The starting design was a 94-residue minibinder set against a bacterial winged helix-turn-helix transcriptional regulator.

Target sequence: MIRPETRELVNRAVRQCLAVRLRLLNRVLSGLYDDALRSLGLRVGQFNLLMGVGAMGPVRPGALAEVLHMDKSTMSRDIDRMCKQGWIASSPAEGARGLALTLTPAGENLLARAMPAWELAQAQAAAQLGPDAVVAVHAAAAGCGFPPSR

Starting binder: SPKTPEEIKEEAAKLFEKVLKEAKKSPKPSKVWKKAQKAFNKALKEIESLKSEGVSPEEVQEAKVELAREFARIANEFVEFLPEFRERERRRRR

This is the structural model for those sequences.
């Protein structure tokens, strides 16, 4: 049994914690995208990487991680798996250290096939959030530098 | 007789448009717009249920994607409207 003053403190924290709310929203929304993409063998994180490599490629992994605000080790593991699947190619960067990422023809085909499923998930996410939240999410992401202005 | 996937999509799309017009005229646009969100979710469920009535999974999926495209188009119009409405509300209250 916990003390009443501790219960009050916990209740206040639950009402106010932004991290809990953002983690909940991320899991609920990611579920919508994962469900829509399941028949293609693709998760939303991998789809996001396909889009990022498609938009920015040839791109160094570090530059991609910075744009997506991703942990580099987590992204590296996902990229390695996607390379093994034949969706992303990794090659030495011209005139620089390290590797550059590009989509393979199979990766491009997968991205094109995934777009209708992604559109369904987008609509479901918008309906889940409601329009005020959609506006707020776009504004907050812009304040964090996404999408990149360059 | 049961509605076709196309009939469900078309009826929902008409409702999305009607609700958009109503919401733009309302003092509480987001509250009115919730009708469109509910209509979208209802239409998705209705299309999905047609699998048990013999409609192919491919036809069901295509109809859901088409419905989503219609909802997204109209919802984007509403999302773009909201900042303008809120700016007008701020000016009126000064």
């Amino acid at each position: 049994m916990i003390r009443p003053e501790t219960r009050e403190l916990v209740n206040r924290a639950v009402r106010q914690c932004l991290a809990v709310r953002l983690r909940l929203l991320n899991r609920v929304l990611s579920g919508l995208y994962d469900d829509a993409l399941r028949s293609l063998g693709l998760r939303v994180g991998q789809f996001n990487l396909l889009m990022g490599v498609g938009a920015m490629g040839p791109v160094r992994p570090g530059a991609l991680a910075e744009v997506l605000h991703m942990d580099k080790s987590t992204m590296s593991r996902d990229i390695d798996r996607m390379c093994k699947q034949g969706w992303i190619a990794s090659s030495p960067a011209e005139g620089a250290r390290g590797l550059a990422l590009t989509l393979t023809p199979a990766g491009e085909n997968l991205l094109a096939r995934a777009m209708p499923a992604w559109e369904l998930a987008q609509a479901q996410a918008a309906a889940q959030l409601g329009p005020d939240a959609v506006v707020a999410v776009h504004a907050a992401a812009a304040g964090c530098g996404f999408p990149p202005s360059r | 007789s049961p509605k076709t996937p196309e009939e469900i999509k078309e009826e929902a799309a008409k409702l999305f448009e009607k609700v958009l017009k109503e919401a733009k005229k309302s003092p509480k646009p987001s509250k009115v717009w919730k009708k469109a969100q509910k209509a979208f979710n209802k239409a998705l469920k209705e299309i999905e249920s047609l699998k048990s009535e013999g409609v192919s999974p491919e036809e069901v999926q295509e109809a859901k994607v088409e419905l989503a495209r219609e909802f997204a188009r109209i919802a984007n119009e509403f999302v773009e409207f909201l900042p303008e409405f809120r700016e007008r509300e701020r000016r009126r209250r000064r």

Structures and outcomes alike were computed: a prediction, not an assay, settled each comparison.

The binder laid its second and third helices against a mostly helical stretch of the target, P116 to V135; every residue numbered 116 or higher here is the target's. At one end, binder V65 touched P116, K64 and A68 lay against L120, and R69 formed a salt bridge with E119. In the middle, binder F40 and F71 covered A123 and A127, F40 and L44 met Q124, and Q37 hydrogen-bonded to the backbone of A127. At the other end, binder W33, F78, V79 and L82 gathered around P131, while S30 and R86 made polar contacts with D132. This design was the first reference.

Step 1 evaluated F40→Y and R86→Q. F40 had rested on target A123, Q124 and A127, and R86 had paired with D132. This binder was predicted to bind far more weakly than the reference and was dropped. It could not be placed reliably on the target, so there were no contacts to inspect. A hydroxyl pushed against a largely nonpolar patch, the loss of a charge pair, or both may have been responsible.

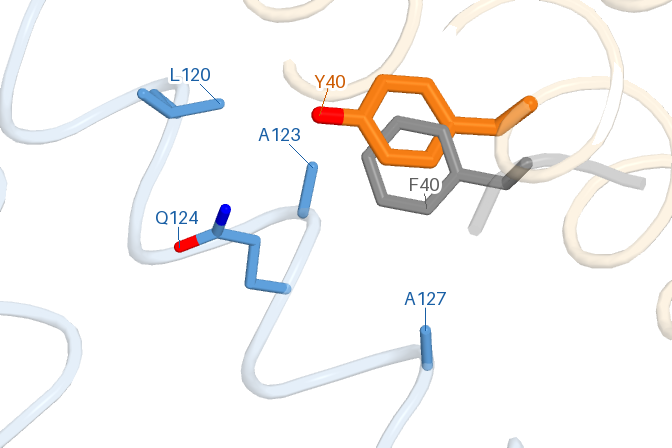
F40→Y beside target L120, A123, Q124 and A127, with the old side chain in gray, the new one in orange and target residues in blue. These views use one predicted model apiece and draw its polar contacts as dashes; a bond that most other predictions lack is treated as absent in the text.

Step 2 made F71→G in helix 3, where the ring had covered target A123 and A127. When the binder carried this substitution, its predicted affinity fell steeply, and F71 stayed. No dependable bound arrangement emerged. Glycine has no side chain to cover the alanines and tends to loosen helices, so both packing and fold probably suffered.

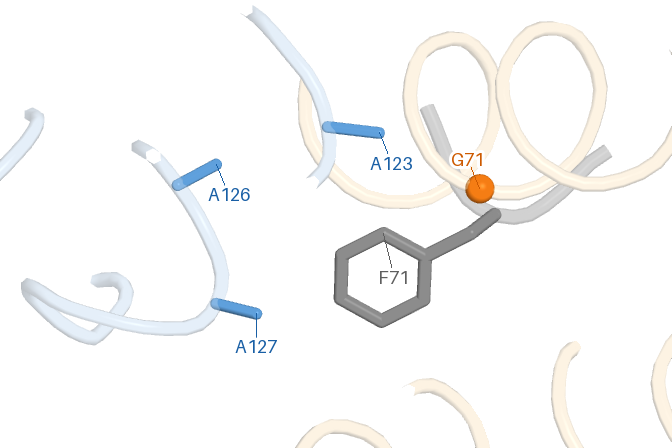
F71→G near target A123, A126 and A127.

Step 3 combined V65→I and A72→N. V65 had touched target P116, while A72 had no consistent partner. The variant showed improved binding in the prediction and became the reference. I65 still met P116, and N72 lay against A123 and hydrogen-bonded to the backbone of E119 and A123. Binder Q37 shifted its hydrogen bond to the A126 backbone, and F40 left A127. The new amide bonds offered a plausible explanation, although the larger isoleucine could also have contributed.

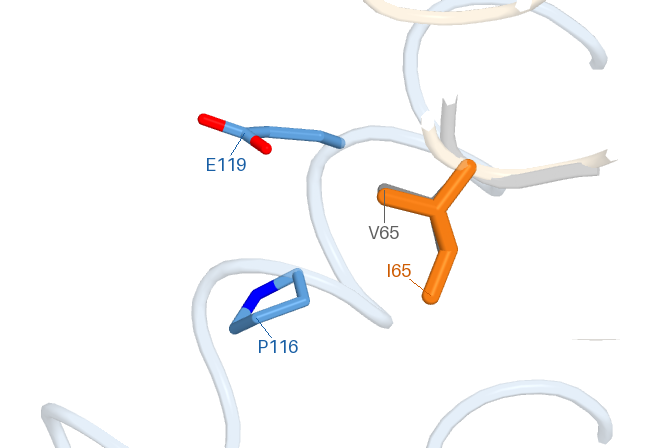
V65→I with target P116 and E119.

Step 4 introduced E53→S and P83→Y. E53 had made no lasting contact with the target, and P83 had only grazed V135. According to the prediction, the variant bound worse than the reference, so neither substitution was kept. Y83 settled against V135, while S53 remained unengaged. The added contact did not explain the decline; altered local structure or the lost charge may have outweighed it.

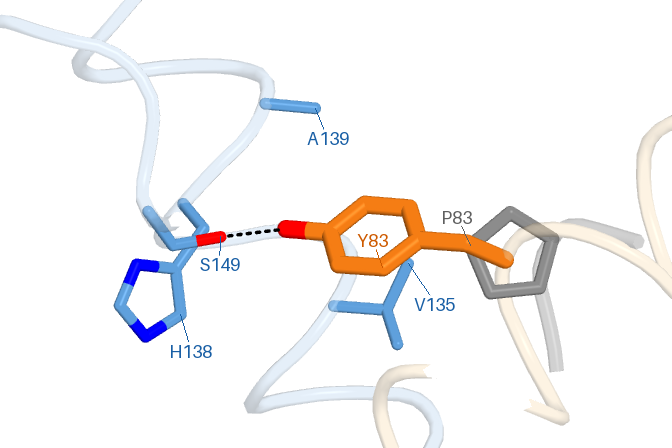
P83→Y among target V135, H138, A139 and S149.

Step 5 paired S30→I with the reversion I65→V. S30 had hydrogen-bonded to target D132, and I65 had leaned on P116. With both in place, predicted binding fell, and the reference stood. I30 touched P131 and D132, and V65 retained P116. Trading a hydroxyl for a hydrocarbon beside a carboxylate was a likely cost, but it could not be separated from the shortening at position 65.

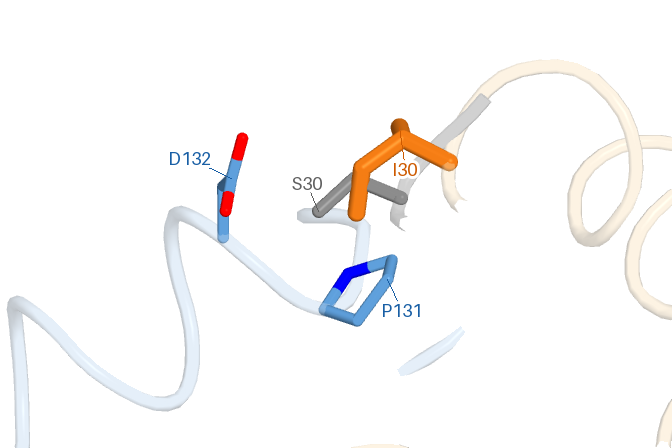
S30→I next to target P131 and D132.

Step 6 evaluated F40→L and V79→A. In the reference, F40 covered target A123 and Q124, and V79 brushed V134 and V135. This binder was computed to bind much more weakly and was set aside. L40 reached only A123, and A79 kept just a faint contact with V135. Both side chains had shrunk, which suggested too little nonpolar coverage at one or both sites.

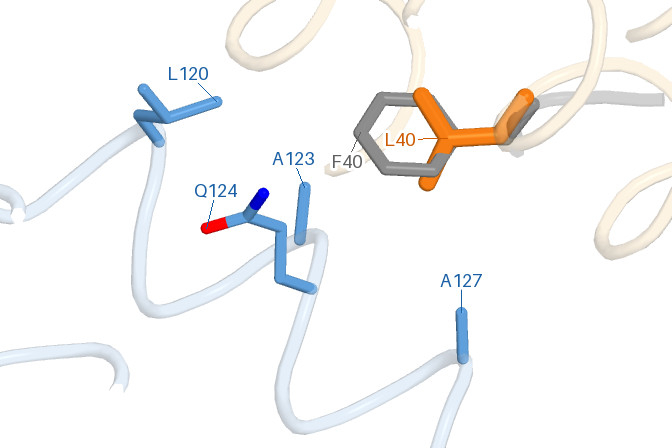
F40→L against target L120, A123, Q124 and A127.

Step 7 made F40→W and Q61→A. F40 had lain over target A123 and Q124, and Q61 had skimmed L120. Expected affinity dropped when the binder carried the pair, and the reference was retained. W40 spanned A123, Q124 and A127, but binder L44 lost Q124, Q37 no longer packed against A127, and A61 fell short of the target. The larger ring may have crowded its neighbors, though the loss at position 61 could also have mattered.

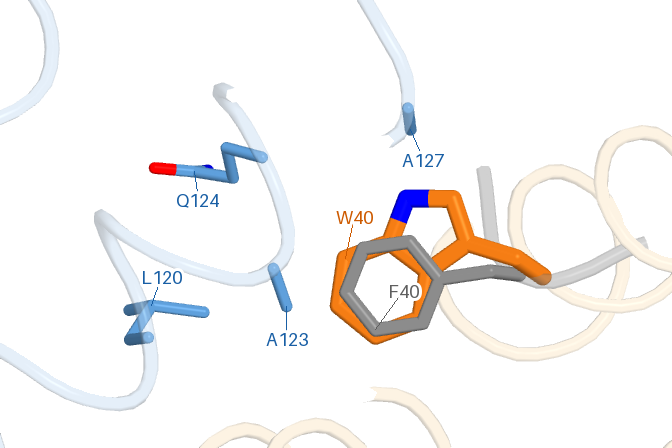
F40→W alongside target L120, A123, Q124 and A127.

Step 8 combined F40→I, at the contact with target A123 and Q124, and R69→S, at the salt bridge with E119. The variant showed greatly reduced binding in the prediction and was discarded. I40 merely grazed A127, and S69 hardly reached E119. Binder L44 lost Q124, although N72 gained contacts with E119 and Q122. Giving up both a broad ring and a charge pair probably cost more than these gains returned.

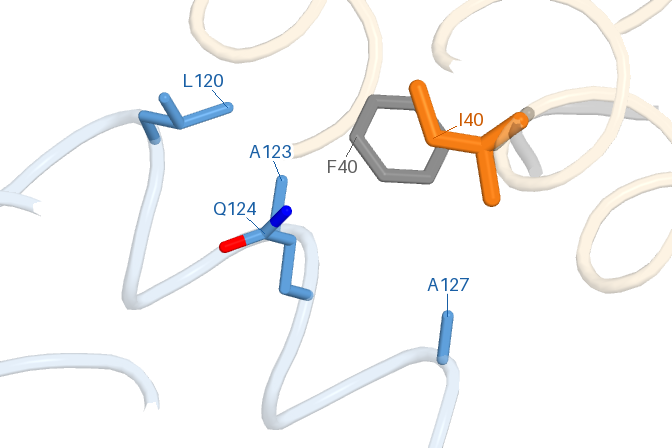
F40→I facing target L120, A123, Q124 and A127.

Step 9 introduced K34→R and R86→L. K34 had lightly touched target P131, and R86 had formed the salt bridge with D132. The prediction had this variant binding worse than the reference, which remained in place. R34 took over the pairing with D132, while L86 made no stable target contact. A bridge from helix 2 was perhaps no equal replacement for one from helix 3.

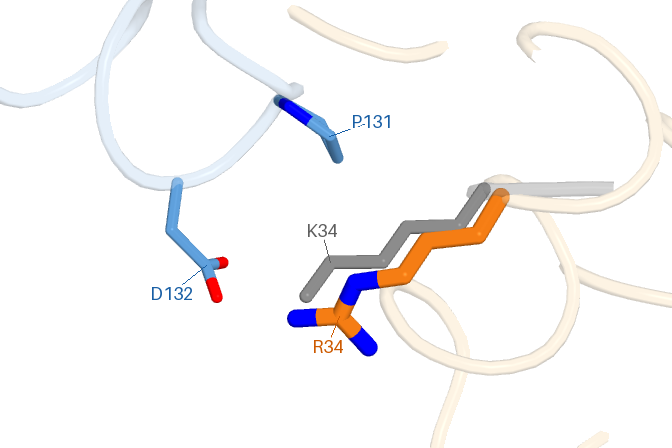
K34→R near target P131 and D132.

Step 10 made the single substitution W33→F, where the indole had rested on target P131. With phenylalanine in place, predicted binding rose, and this became the reference. F33 kept the proline contact. Binder F40 regained A127, while Q37 lost its packing there and its hydrogen bond to A126. Aromatic faces suit proline rings, and the smaller ring may have preserved that pairing while letting the helix seat more comfortably.

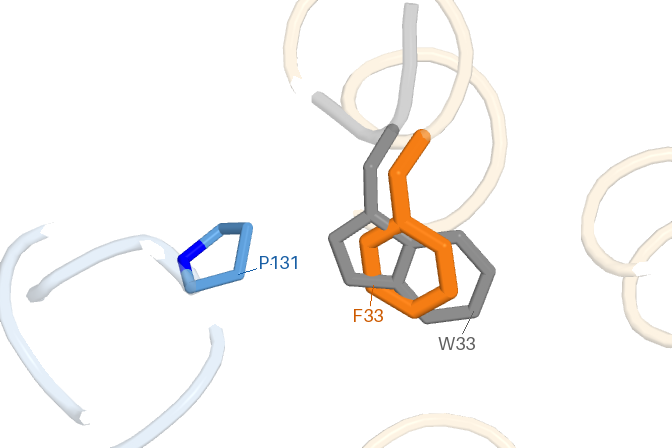
W33→F beside target P131.

Step 11 evaluated K64→I and F71→I. K64 had lain along target L120, and F71 across A123 and A127. This binder was predicted to bind far more weakly than the reference and went no further. Its position on the target was too uncertain to assign contacts. The result echoed the glycine variant and was consistent with a need for the ring at 71, although the change at 64 may have shared the blame.

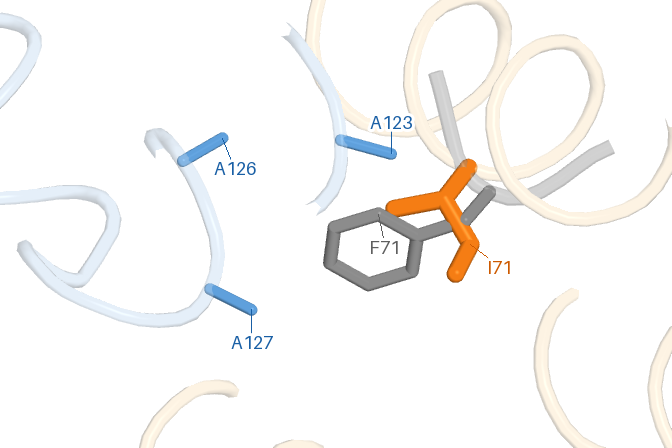
F71→I, with the variant overlaid on the earlier design's pose, near target A123, A126 and A127.

Step 12 paired F33→T with P83→S. F33 had covered target P131, and P83 had sat at the fringe of V135. With the binder carrying both, modelled affinity fell sharply, and neither was adopted. T33 still touched P131 and S83 still skimmed V135, so the contacts did not explain the loss. Threonine may have buried less of the proline, or serine may have altered the local backbone.

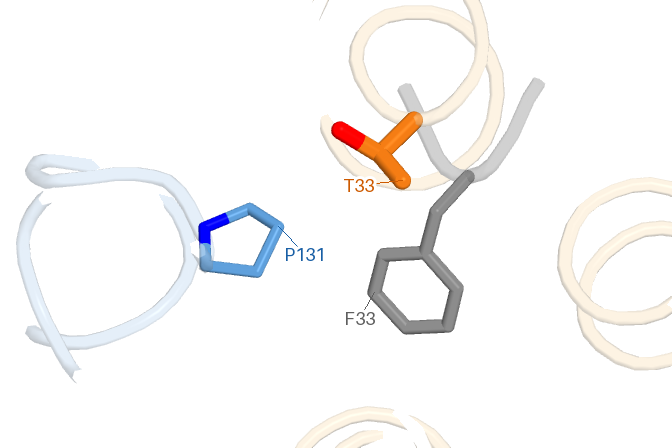
F33→T next to target P131.

Step 13 combined N41→W and F71→D. N41 had just reached target A127, while F71 had packed against A123 and A127. The variant showed much reduced binding in the calculation and was rejected. W41 lay on Q124 and A127, but D71 kept only a marginal contact with A123. A carboxylate in place of a ring facing two methyl groups was the likelier problem, given the earlier results at 71.

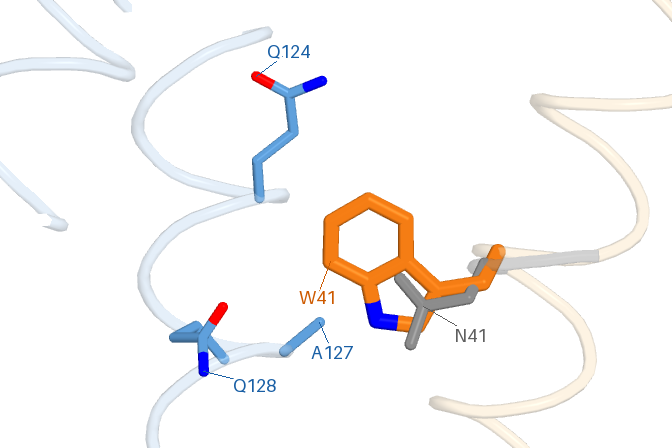
N41→W with target Q124, A127 and Q128.

Step 14 introduced Q37→L and L82→F. Q37 had made glancing contacts with target A127, G130 and P131, and L82 had pressed against P131 and V135. According to the prediction, the variant bound far worse, leaving the reference unchanged. L37 engaged all three target neighbors more fully, but F82 held only V135. Binder F71 lost A127, and V79 lost V134 and V135. New packing at either site may have levered helix 3 out of position.

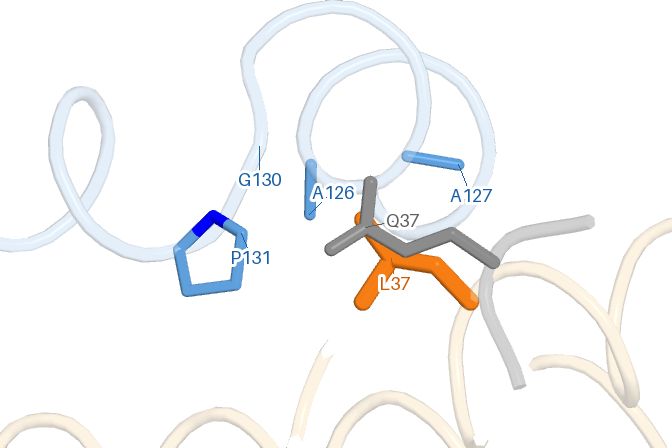
Q37→L among target A126, A127, G130 and P131.

Step 15 made Q37→T and K64→F. Q37 had sat loosely by target A127, G130 and P131, and K64 had flanked L120. With these in place, predicted binding fell a long way, and both were abandoned. T37 packed against A127 and F64 against L120, while binder L44 lost Q124. These modest changes did not account for so large a drop. Both positions may prefer long, flexible polar side chains, but neither was changed alone.

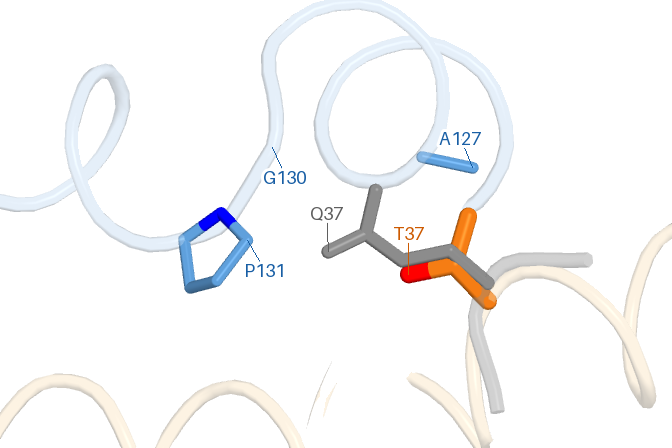
Q37→T beside target A127, G130 and P131.

Step 16 evaluated Q61→M and A75→F. Q61 had only brushed target L120, and A75 had lacked a regular contact. This binder was predicted to bind more strongly than the reference and replaced it. M61 packed against L120, and F75 spread over A126, G130, P131 and V134, with no contacts lost elsewhere. The ring plausibly filled space left by the target's small alanine and glycine, while methionine gave the leucine a nonpolar partner. Their separate shares remained unknown.

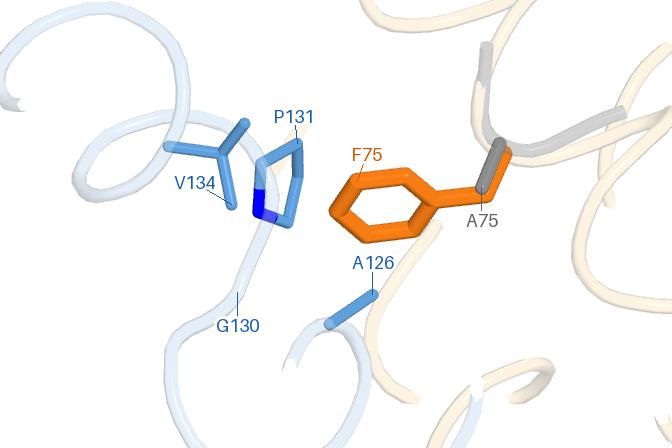
A75→F facing target A126, G130, P131 and V134.

Step 17 made N41→W alone, where asparagine had grazed target A127. Predicted affinity held about steady when the binder carried it, and the reference kept N41. W41 touched Q124, A127 and Q128, so extra contact here brought no evident benefit. Although the background had changed, this supported F71→D as the main cause of the loss in step 13.

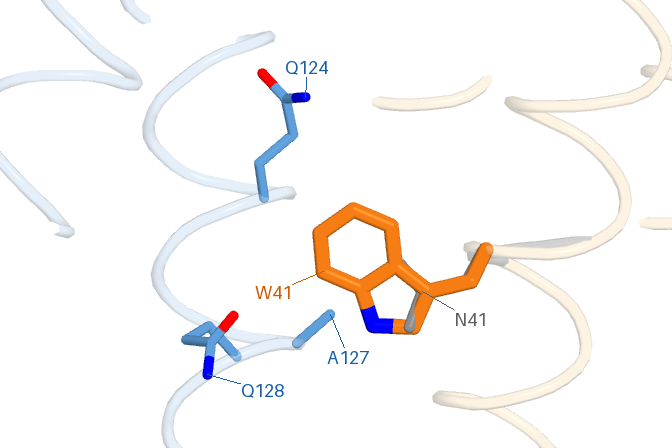
N41→W alongside target Q124, A127 and Q128.

The best design was the step 16 reference, carrying W33→F, Q61→M, V65→I, A72→N and A75→F. It was predicted to bind far more strongly than the starting design, and its modelled interface was a confident one.

Final binder: SPKTPEEIKEEAAKLFEKVLKEAKKSPKPSKVFKKAQKAFNKALKEIESLKSEGVSPEEVMEAKIELAREFNRIFNEFVEFLPEFRERERRRRR

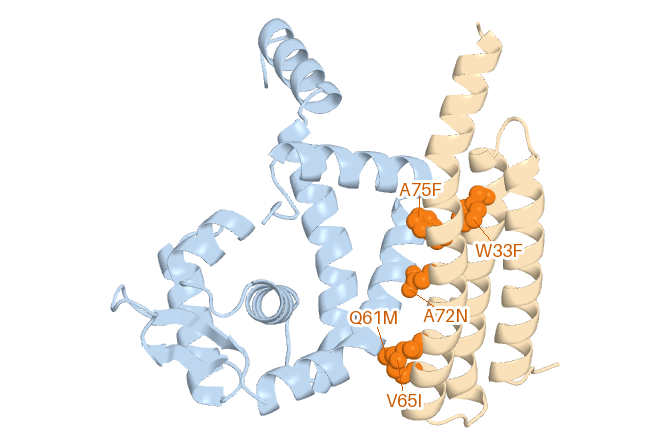
The whole final complex, with the target in pale blue, the binder in pale orange and side chains that differ from the start as orange spheres.

Overall, the predictions favored phenylalanine rings over this target's small residues and proline: binder F40 and F71 on A123 and A127, and F33 on P131. They also favored F75 over A126 and G130 together with M61 on L120, and a backbone-bonding N72 together with I65 on P116, each gain belonging to a pair. Around this core, the preferred designs kept aliphatic V79 and L82 near P131 and V135, flexible Q37 and K64, and polar partners for the target's acids: R69 for E119, and S30 and R86 for D132.

The predictions argued most directly against removing the ring at binder position 71. On the evidence of paired substitutions, they also disfavored replacing F40, even with another aromatic, losing the ring at 33, and stripping the acids of their original partners. Added bulk was favored where it appeared to fill a gap while leaving neighboring contacts intact, and more contact alone was not enough.